# A nanobody against mitochondrial 10 kDa heat shock protein

The target is the mitochondrial 10 kDa heat shock protein from Neoptera.

Target sequence: MASVATKFRPLFDRVLVKRLDAVKQSKGGIMLPESASKKIREATVIAVGPGARNQDGKPVPIDVNVGDRVLLPEYGGTAIQLDDDDSYTIFKESELLAKVE

Starting nanobody, numbered sequentially along the chain: QLQLVESGGGLVQAGGSMRLSCAASGSISTGLMGWHRQAPGKQRELVAAIVADVTMYDDSVKGRFTISRDNTKNTVYLQMNSLKVEDTAVYYCARSDRGFGYWDYWGQGTQVTVSS

This is the structural model for those sequences.
Amino acid sequence: MASVATKFRPLFDRVLVKRLDAVKQSKGGIMLPESASKKIREATVIAVGPGARNQDGKPVPIDVNVGDRVLLPEYGGTAIQLDDDDSYTIFKESELLAKVE
Amino acid sequence: QLQLVESGGGLVQAGGSMRLSCAASGSISTGLMGWHRQAPGKQRELVAAIVADVTMYDDSVKGRFTISRDNTKNTVYLQMNSLKVEDTAVYYCARSDRGFGYWDYWGQGTQVTVSS
């Protein structure tokens, strides 16, 4: 359980995401890396930071919202295990590829 | 402004169960919804949260409480099982559009009292 996850406050333009579960496609079959990567490369936004600072030191708000589904890059991000859950990752907003829905 | 109204609180014996409801005046399909509680003389603490299909719990309630929602009714629920006297508190429903530490909308609370 993620009492830490519920208190996690990303700094600047960082976004905490939870990768979608790939269980529907990886279990019981031979997984092509591309197929597994596509399923893992979608995530739900769990928390967003206040935004990067502009030249005046003020935050520029992040353009993703909690609850958005986003497409992740093939590489990057900082994986974090929160409690018993290892599907959390931190990205900068600029590293996210797209909002999906 | 989004309005949140809690209901379902009351008196229950230790070991019992209770379900709280939080009716929202608008959509809850996005954003972070959470249940907080505040016991007398203590700080308000988050006990459960839900965003999309992700649920999160404080260690003190893990395995006993379940947060859920019905987006068609704009309602969030907290099912509380195996209640203990230390669960006695005012329970608040809250919403955040930006995540932890940014709880922008709060209900007025519902009292839950667990008797031994």

All structures and outcomes here are computed predictions, with nothing measured in the laboratory.

## CDR1 and CDR2

Q: Binder A49, in CDR2, makes no stable contact with the target. Does A49S improve predicted binding?

A: No, it's roughly neutral. Serine finds no lasting partner either, and the starting design remains the reference.

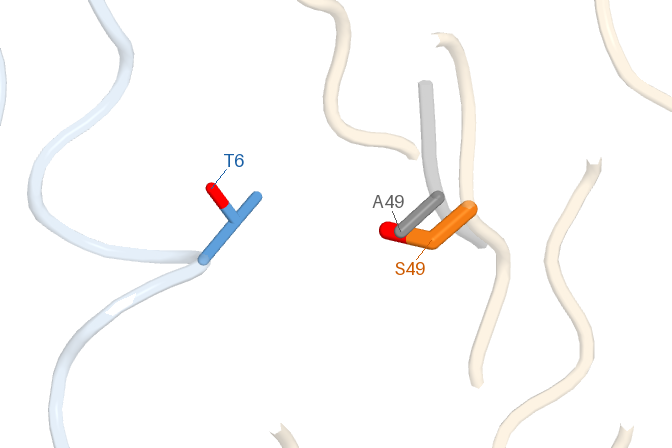
Binder mutation A49S near target T6, with the old side chain gray, the new one orange and the target blue. Only one of the repeated predictions is pictured each time, with dashes for its possible hydrogen bonds; the discussion ignores those that don't recur across predictions.

Q: Binder L32, in CDR1, only grazes target V66. Is predicted binding up, down or flat after L32I?

A: Up. Isoleucine rests against V66, perhaps because its branching fits better. Binder D59 gains a backbone hydrogen bond with target M1, while binder G31 and R98 lose theirs with target V66 and V48. L32I enters the reference.

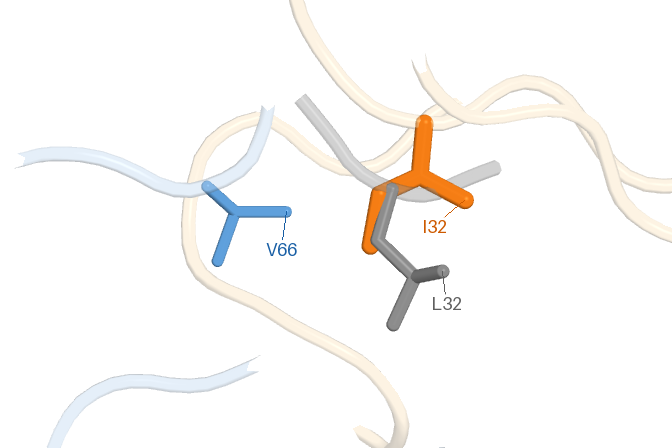
Binder mutation L32I beside target V66.

Q: Binder D58, in CDR2, hydrogen-bonds to the backbone of target A2. Should D58F go into the affinity-maturation round?

A: No; it is predicted to undermine binding. Phenylalanine lies against target M1 and A2, but that packing apparently cannot replace the hydrogen bond.

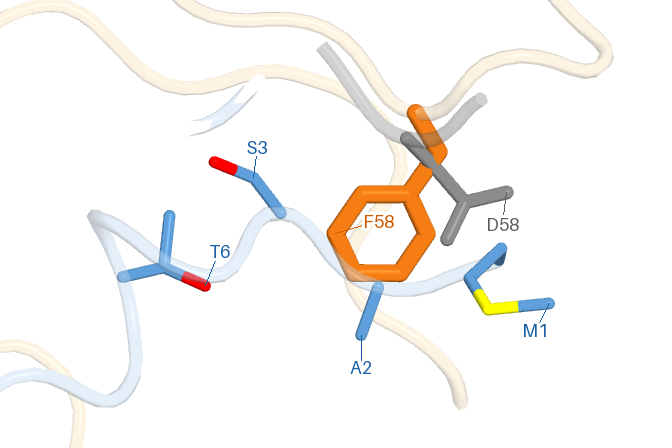
Binder mutation D58F with target M1, A2, S3 and T6.

Q: Binder V54, in CDR2, nestles against target K18, T44 and I46. Is predicted binding lost with V54M?

A: Yes, it declines. Methionine keeps K18 and I46 but leaves T44, and the pose shifts. Binder G31 and R98 regain their backbone bonds, while binder D59 loses its own and binder V51 leaves target V66. The longer side chain probably fits this patch less well.

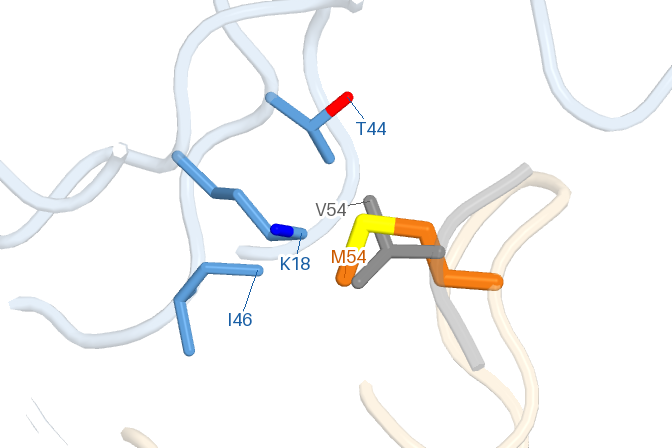
Binder mutation V54M with target K18, T44 and I46.

## CDR3, CDR2 and the target's N-terminal segment

Q: Binder F100, in CDR3, leans on target T6. Does F100K improve predicted binding?

A: No, it's about neutral, so the reference stands. Lysine packs against target R9 and hydrogen-bonds to the backbone of target V48, while binder K100 and G101 form backbone bonds with T6. The contacts don't explain why these additions bring no benefit.

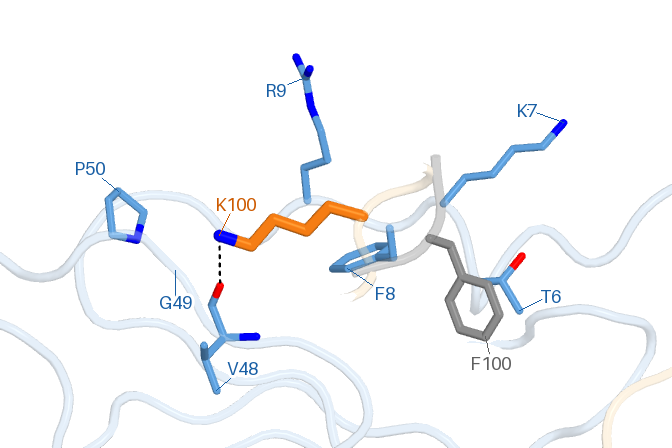
Binder mutation F100K with target T6, R9 and V48, the old binder overlaid on the new pose.

Q: The reference still has F100 against target T6. Is predicted binding up, down or flat after F100M?

A: Sharply down. The binder can no longer be placed reliably on the target. Since lysine is tolerated, loss of the aromatic ring alone cannot be the reason.

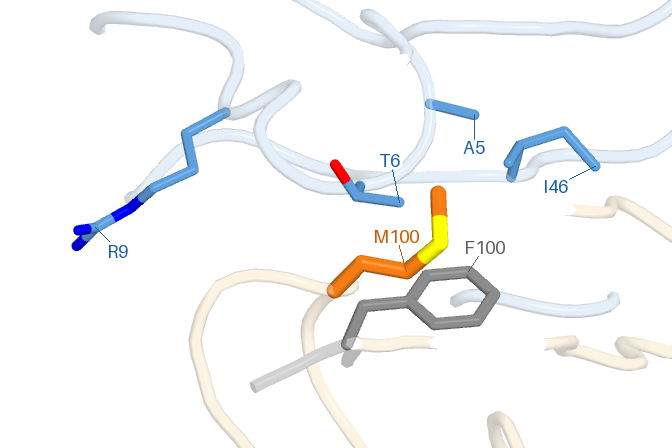
Binder mutation F100M with target A5, T6, R9 and I46.

Q: Binder D58 holds the backbone of target A2 by a hydrogen bond. Does D58W belong in the affinity-maturation round?

A: No; it is expected to weaken binding. Tryptophan settles on target S3 and T6, and the pose moves. CDR3 gains contacts with target R9 and I46, but binder V54 leaves I46 and binder D59 loses its bond with target M1. Releasing the target's N-terminus may outweigh the gains.

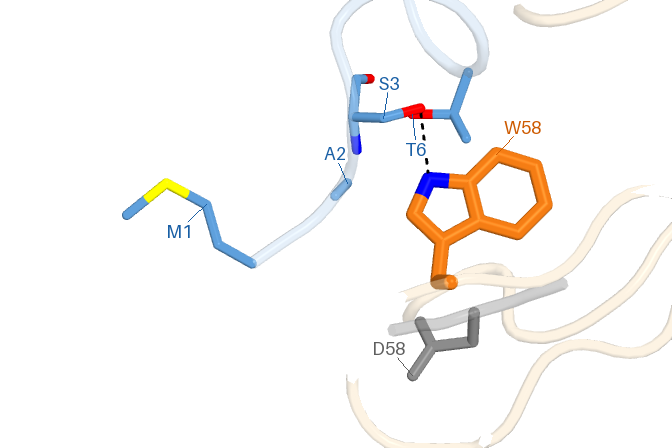
Binder mutation D58W with target M1, A2, S3 and T6.

Q: The mutation F100G removes the binder ring that touches target T6. Is predicted binding lost?

A: No, it's gained. In a shifted pose, glycine forms backbone hydrogen bonds with target T6 and F8. Binder T30 meets target N65, binder V51 meets target I46, and binder G31 bonds again with target V66. Having no side chain plausibly lets the loop approach more closely. F100G joins the reference.

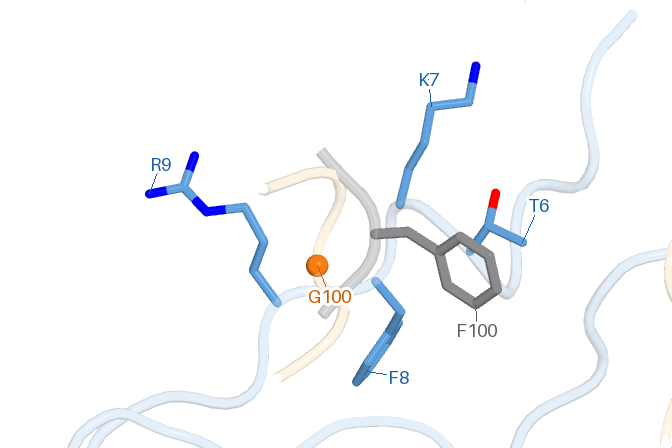
Binder mutation F100G with target T6, K7, F8 and R9, the old binder overlaid on the new pose.

Q: Binder G100 now pairs with the backbone of target T6 and F8. Does G100E improve predicted binding?

A: No, it makes it worse. Glutamate keeps the T6 bond and lies against target R9, but the F8 bond goes. Binder Y102 no longer packs against R9, and contacts with target N65 and V48 are lost. The added side chain may unsettle the loop.

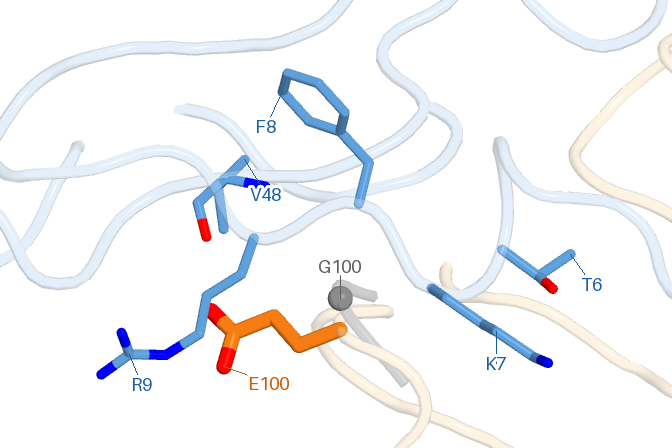
Binder mutation G100E with target T6, F8, R9 and V48.

Q: In this reference, binder D58 touches target M1 and A2 and hydrogen-bonds to both backbones. Is predicted binding up, down or flat after D58I?

A: Down. Isoleucine keeps the packing but not the bonds. As with phenylalanine and tryptophan, the likely cost is the missing carboxylate, a good acceptor for backbone NH groups.

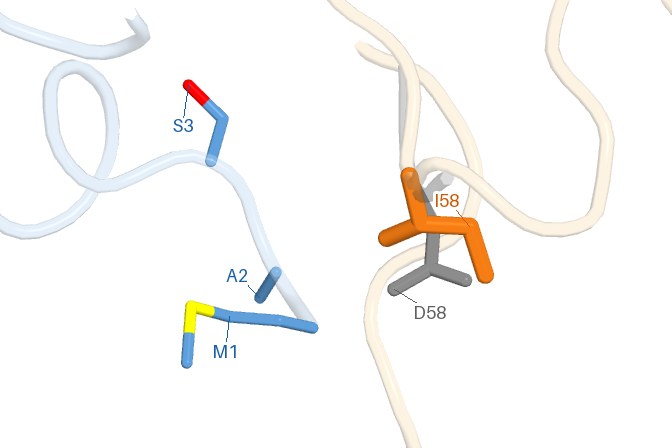
Binder mutation D58I with target M1, A2 and S3.

## CDR1 and CDR3 around target V66 and A47

Q: Binder I32 sits against target V66. Should I32E go into the affinity-maturation round?

A: Yes; it is predicted to boost binding, and this design becomes the reference. Glutamate only brushes target T6 and V66, and binder G100 loses its backbone bonds with target T6 and F8. The contacts do not explain the gain.

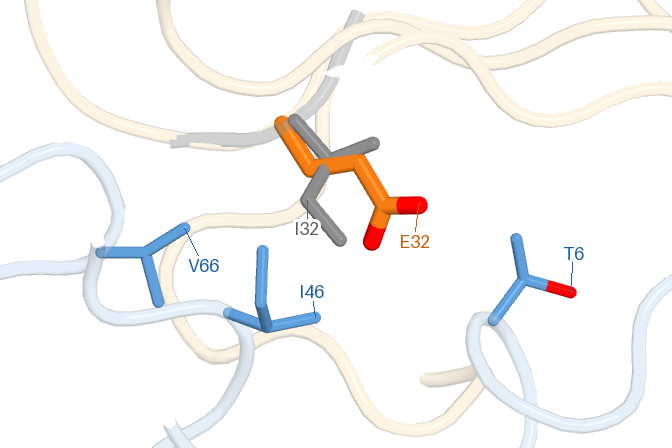
Binder mutation I32E with target T6, I46 and V66.

Q: Binder G99, in CDR3, skims target I46, A47 and V66. Is predicted binding lost with G99I?

A: Yes, it declines steeply, and no dependable bound arrangement emerges. A branched side chain may lack room here, or may prevent a backbone shape that glycine allows.

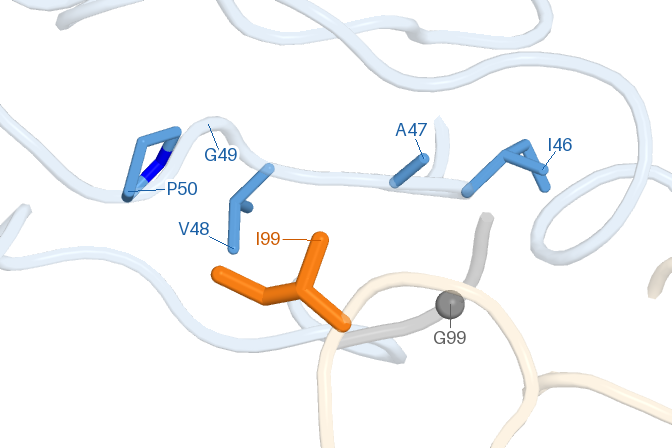
Binder mutation G99I with target I46, A47, V48, G49 and P50.

Q: Binder G31, in CDR1, shares a backbone hydrogen bond with target V66. Does G31I improve predicted binding?

A: No, it makes it much worse. Isoleucine holds no stable contact, and neighbouring binder T30 leaves target N65. The added bulk probably keeps the two backbones apart.

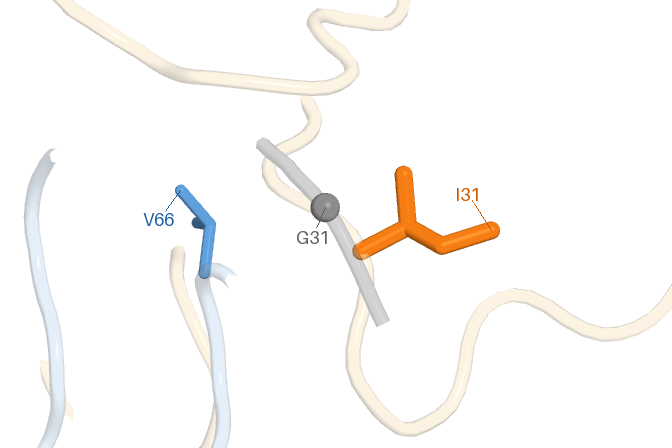
Binder mutation G31I beside target V66.

Q: Binder G100 now makes only light contact with target T6, K7, F8, R9 and A47. Is predicted binding up, down or flat after G100Y?

A: Far down. Tyrosine presses against F8 and A47, but binder L46 and M56 come off T6, and binder D58 loses its bond to target A2. Accommodating the ring seems to loosen the hold on the N-terminal segment.

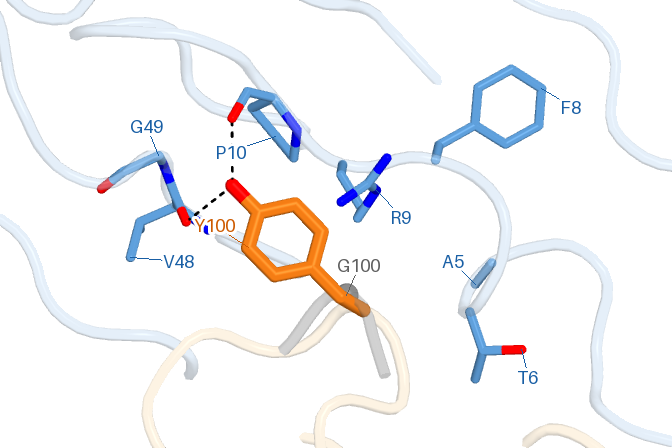
Binder mutation G100Y with target T6, F8, R9 and V48.

## Loop contacts near target K24, N65 and F8

Q: Binder D53, in CDR2, forms a salt bridge with target K24. Should D53S go into the affinity-maturation round?

A: Optional; predicted binding seems unaffected, and the reference keeps D53. Serine has no lasting contact, while binder M56 picks up target A5. The bridge may contribute little, as is common when water competes for the charges.

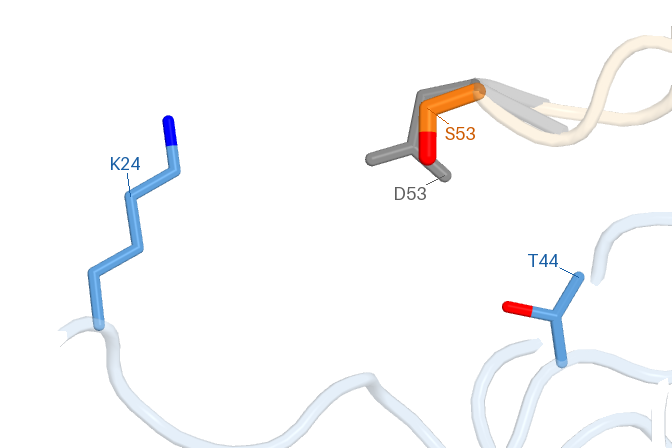
Binder mutation D53S with target K24 and T44.

Q: Binder T30, in CDR1, rests on target N65. Is predicted binding lost with T30M?

A: No, it's preserved. Methionine reaches target G67 and D68 instead, apparently an even trade. The reference is unchanged.

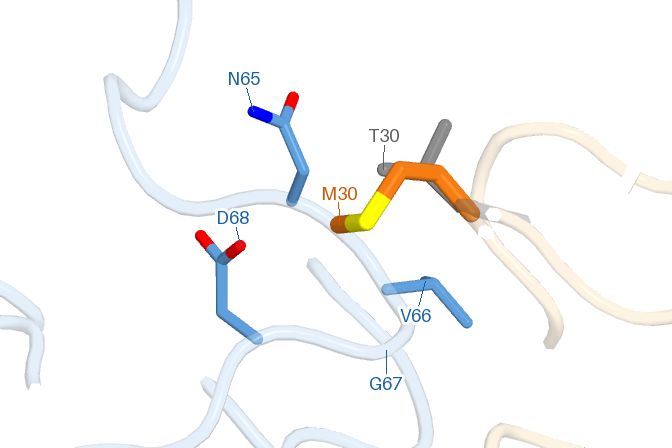
Binder mutation T30M with target N65, V66, G67 and D68.

Q: Binder G100 still lightly touches target T6 through R9, along with A47. Does G100W improve predicted binding?

A: No, it makes it far worse. Tryptophan packs among target K7, F8, L16, I46, A47, L82 and Y88, and binder E32 gains a salt bridge with K7. Yet, as with tyrosine, binder L46 and M56 leave T6, and binder D58 loses its bond to target A2. Extensive new packing apparently cannot make up for that disruption.

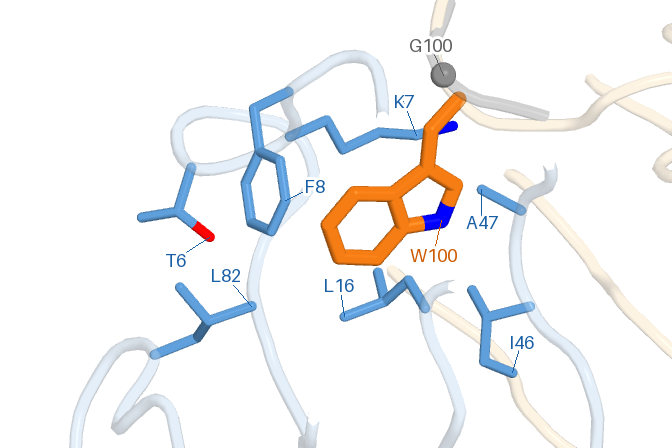
Binder mutation G100W with target K7, F8, L16, I46, A47 and L82.

## The whole interface

The best design is the reference established by I32E. It differs from the start by L32E and F100G, and is predicted to bind far better.

Final sequence: QLQLVESGGGLVQAGGSMRLSCAASGSISTGEMGWHRQAPGKQRELVAAIVADVTMYDDSVKGRFTISRDNTKNTVYLQMNSLKVEDTAVYYCARSDRGGGYWDYWGQGTQVTVSS

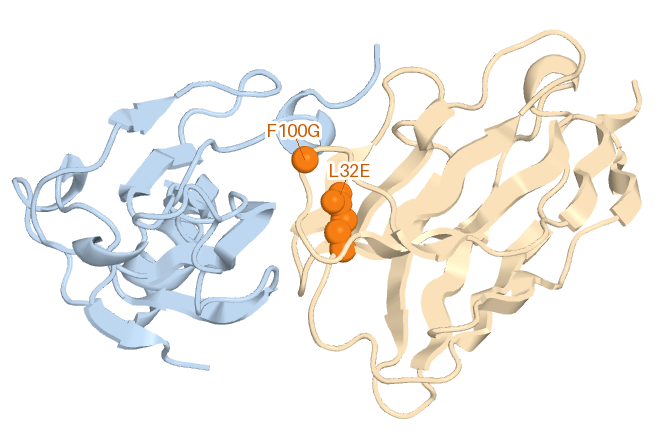
The final complex, with the target pale blue, the binder pale orange and the side chains that differ from the start as orange spheres.

The predictions favor a binder that holds the target's N-terminal segment. Binder D58 and D59 bond to the backbone of target A2 and M1, binder L46 and M56 pack against target T6, binder G101 bonds to that residue's backbone, and binder Y102 engages target R9. Compact hydrophobic side chains at binder V51 and V54 cover the patch around target I46, while binder G31 and R98 pair with the backbone of target V66 and V48.

Among the binder residues tried, the predictions prefer glycine at 31, 99 and 100, aspartate at 58, valine at 54 and, for unclear reasons, glutamate at 32. Positions 30, 49 and 53 each tolerate the one mutation tested. The changes to avoid are adding bulk at those glycines, lengthening V54 to methionine, and trading the hydrogen bonds of D58 for hydrophobic packing.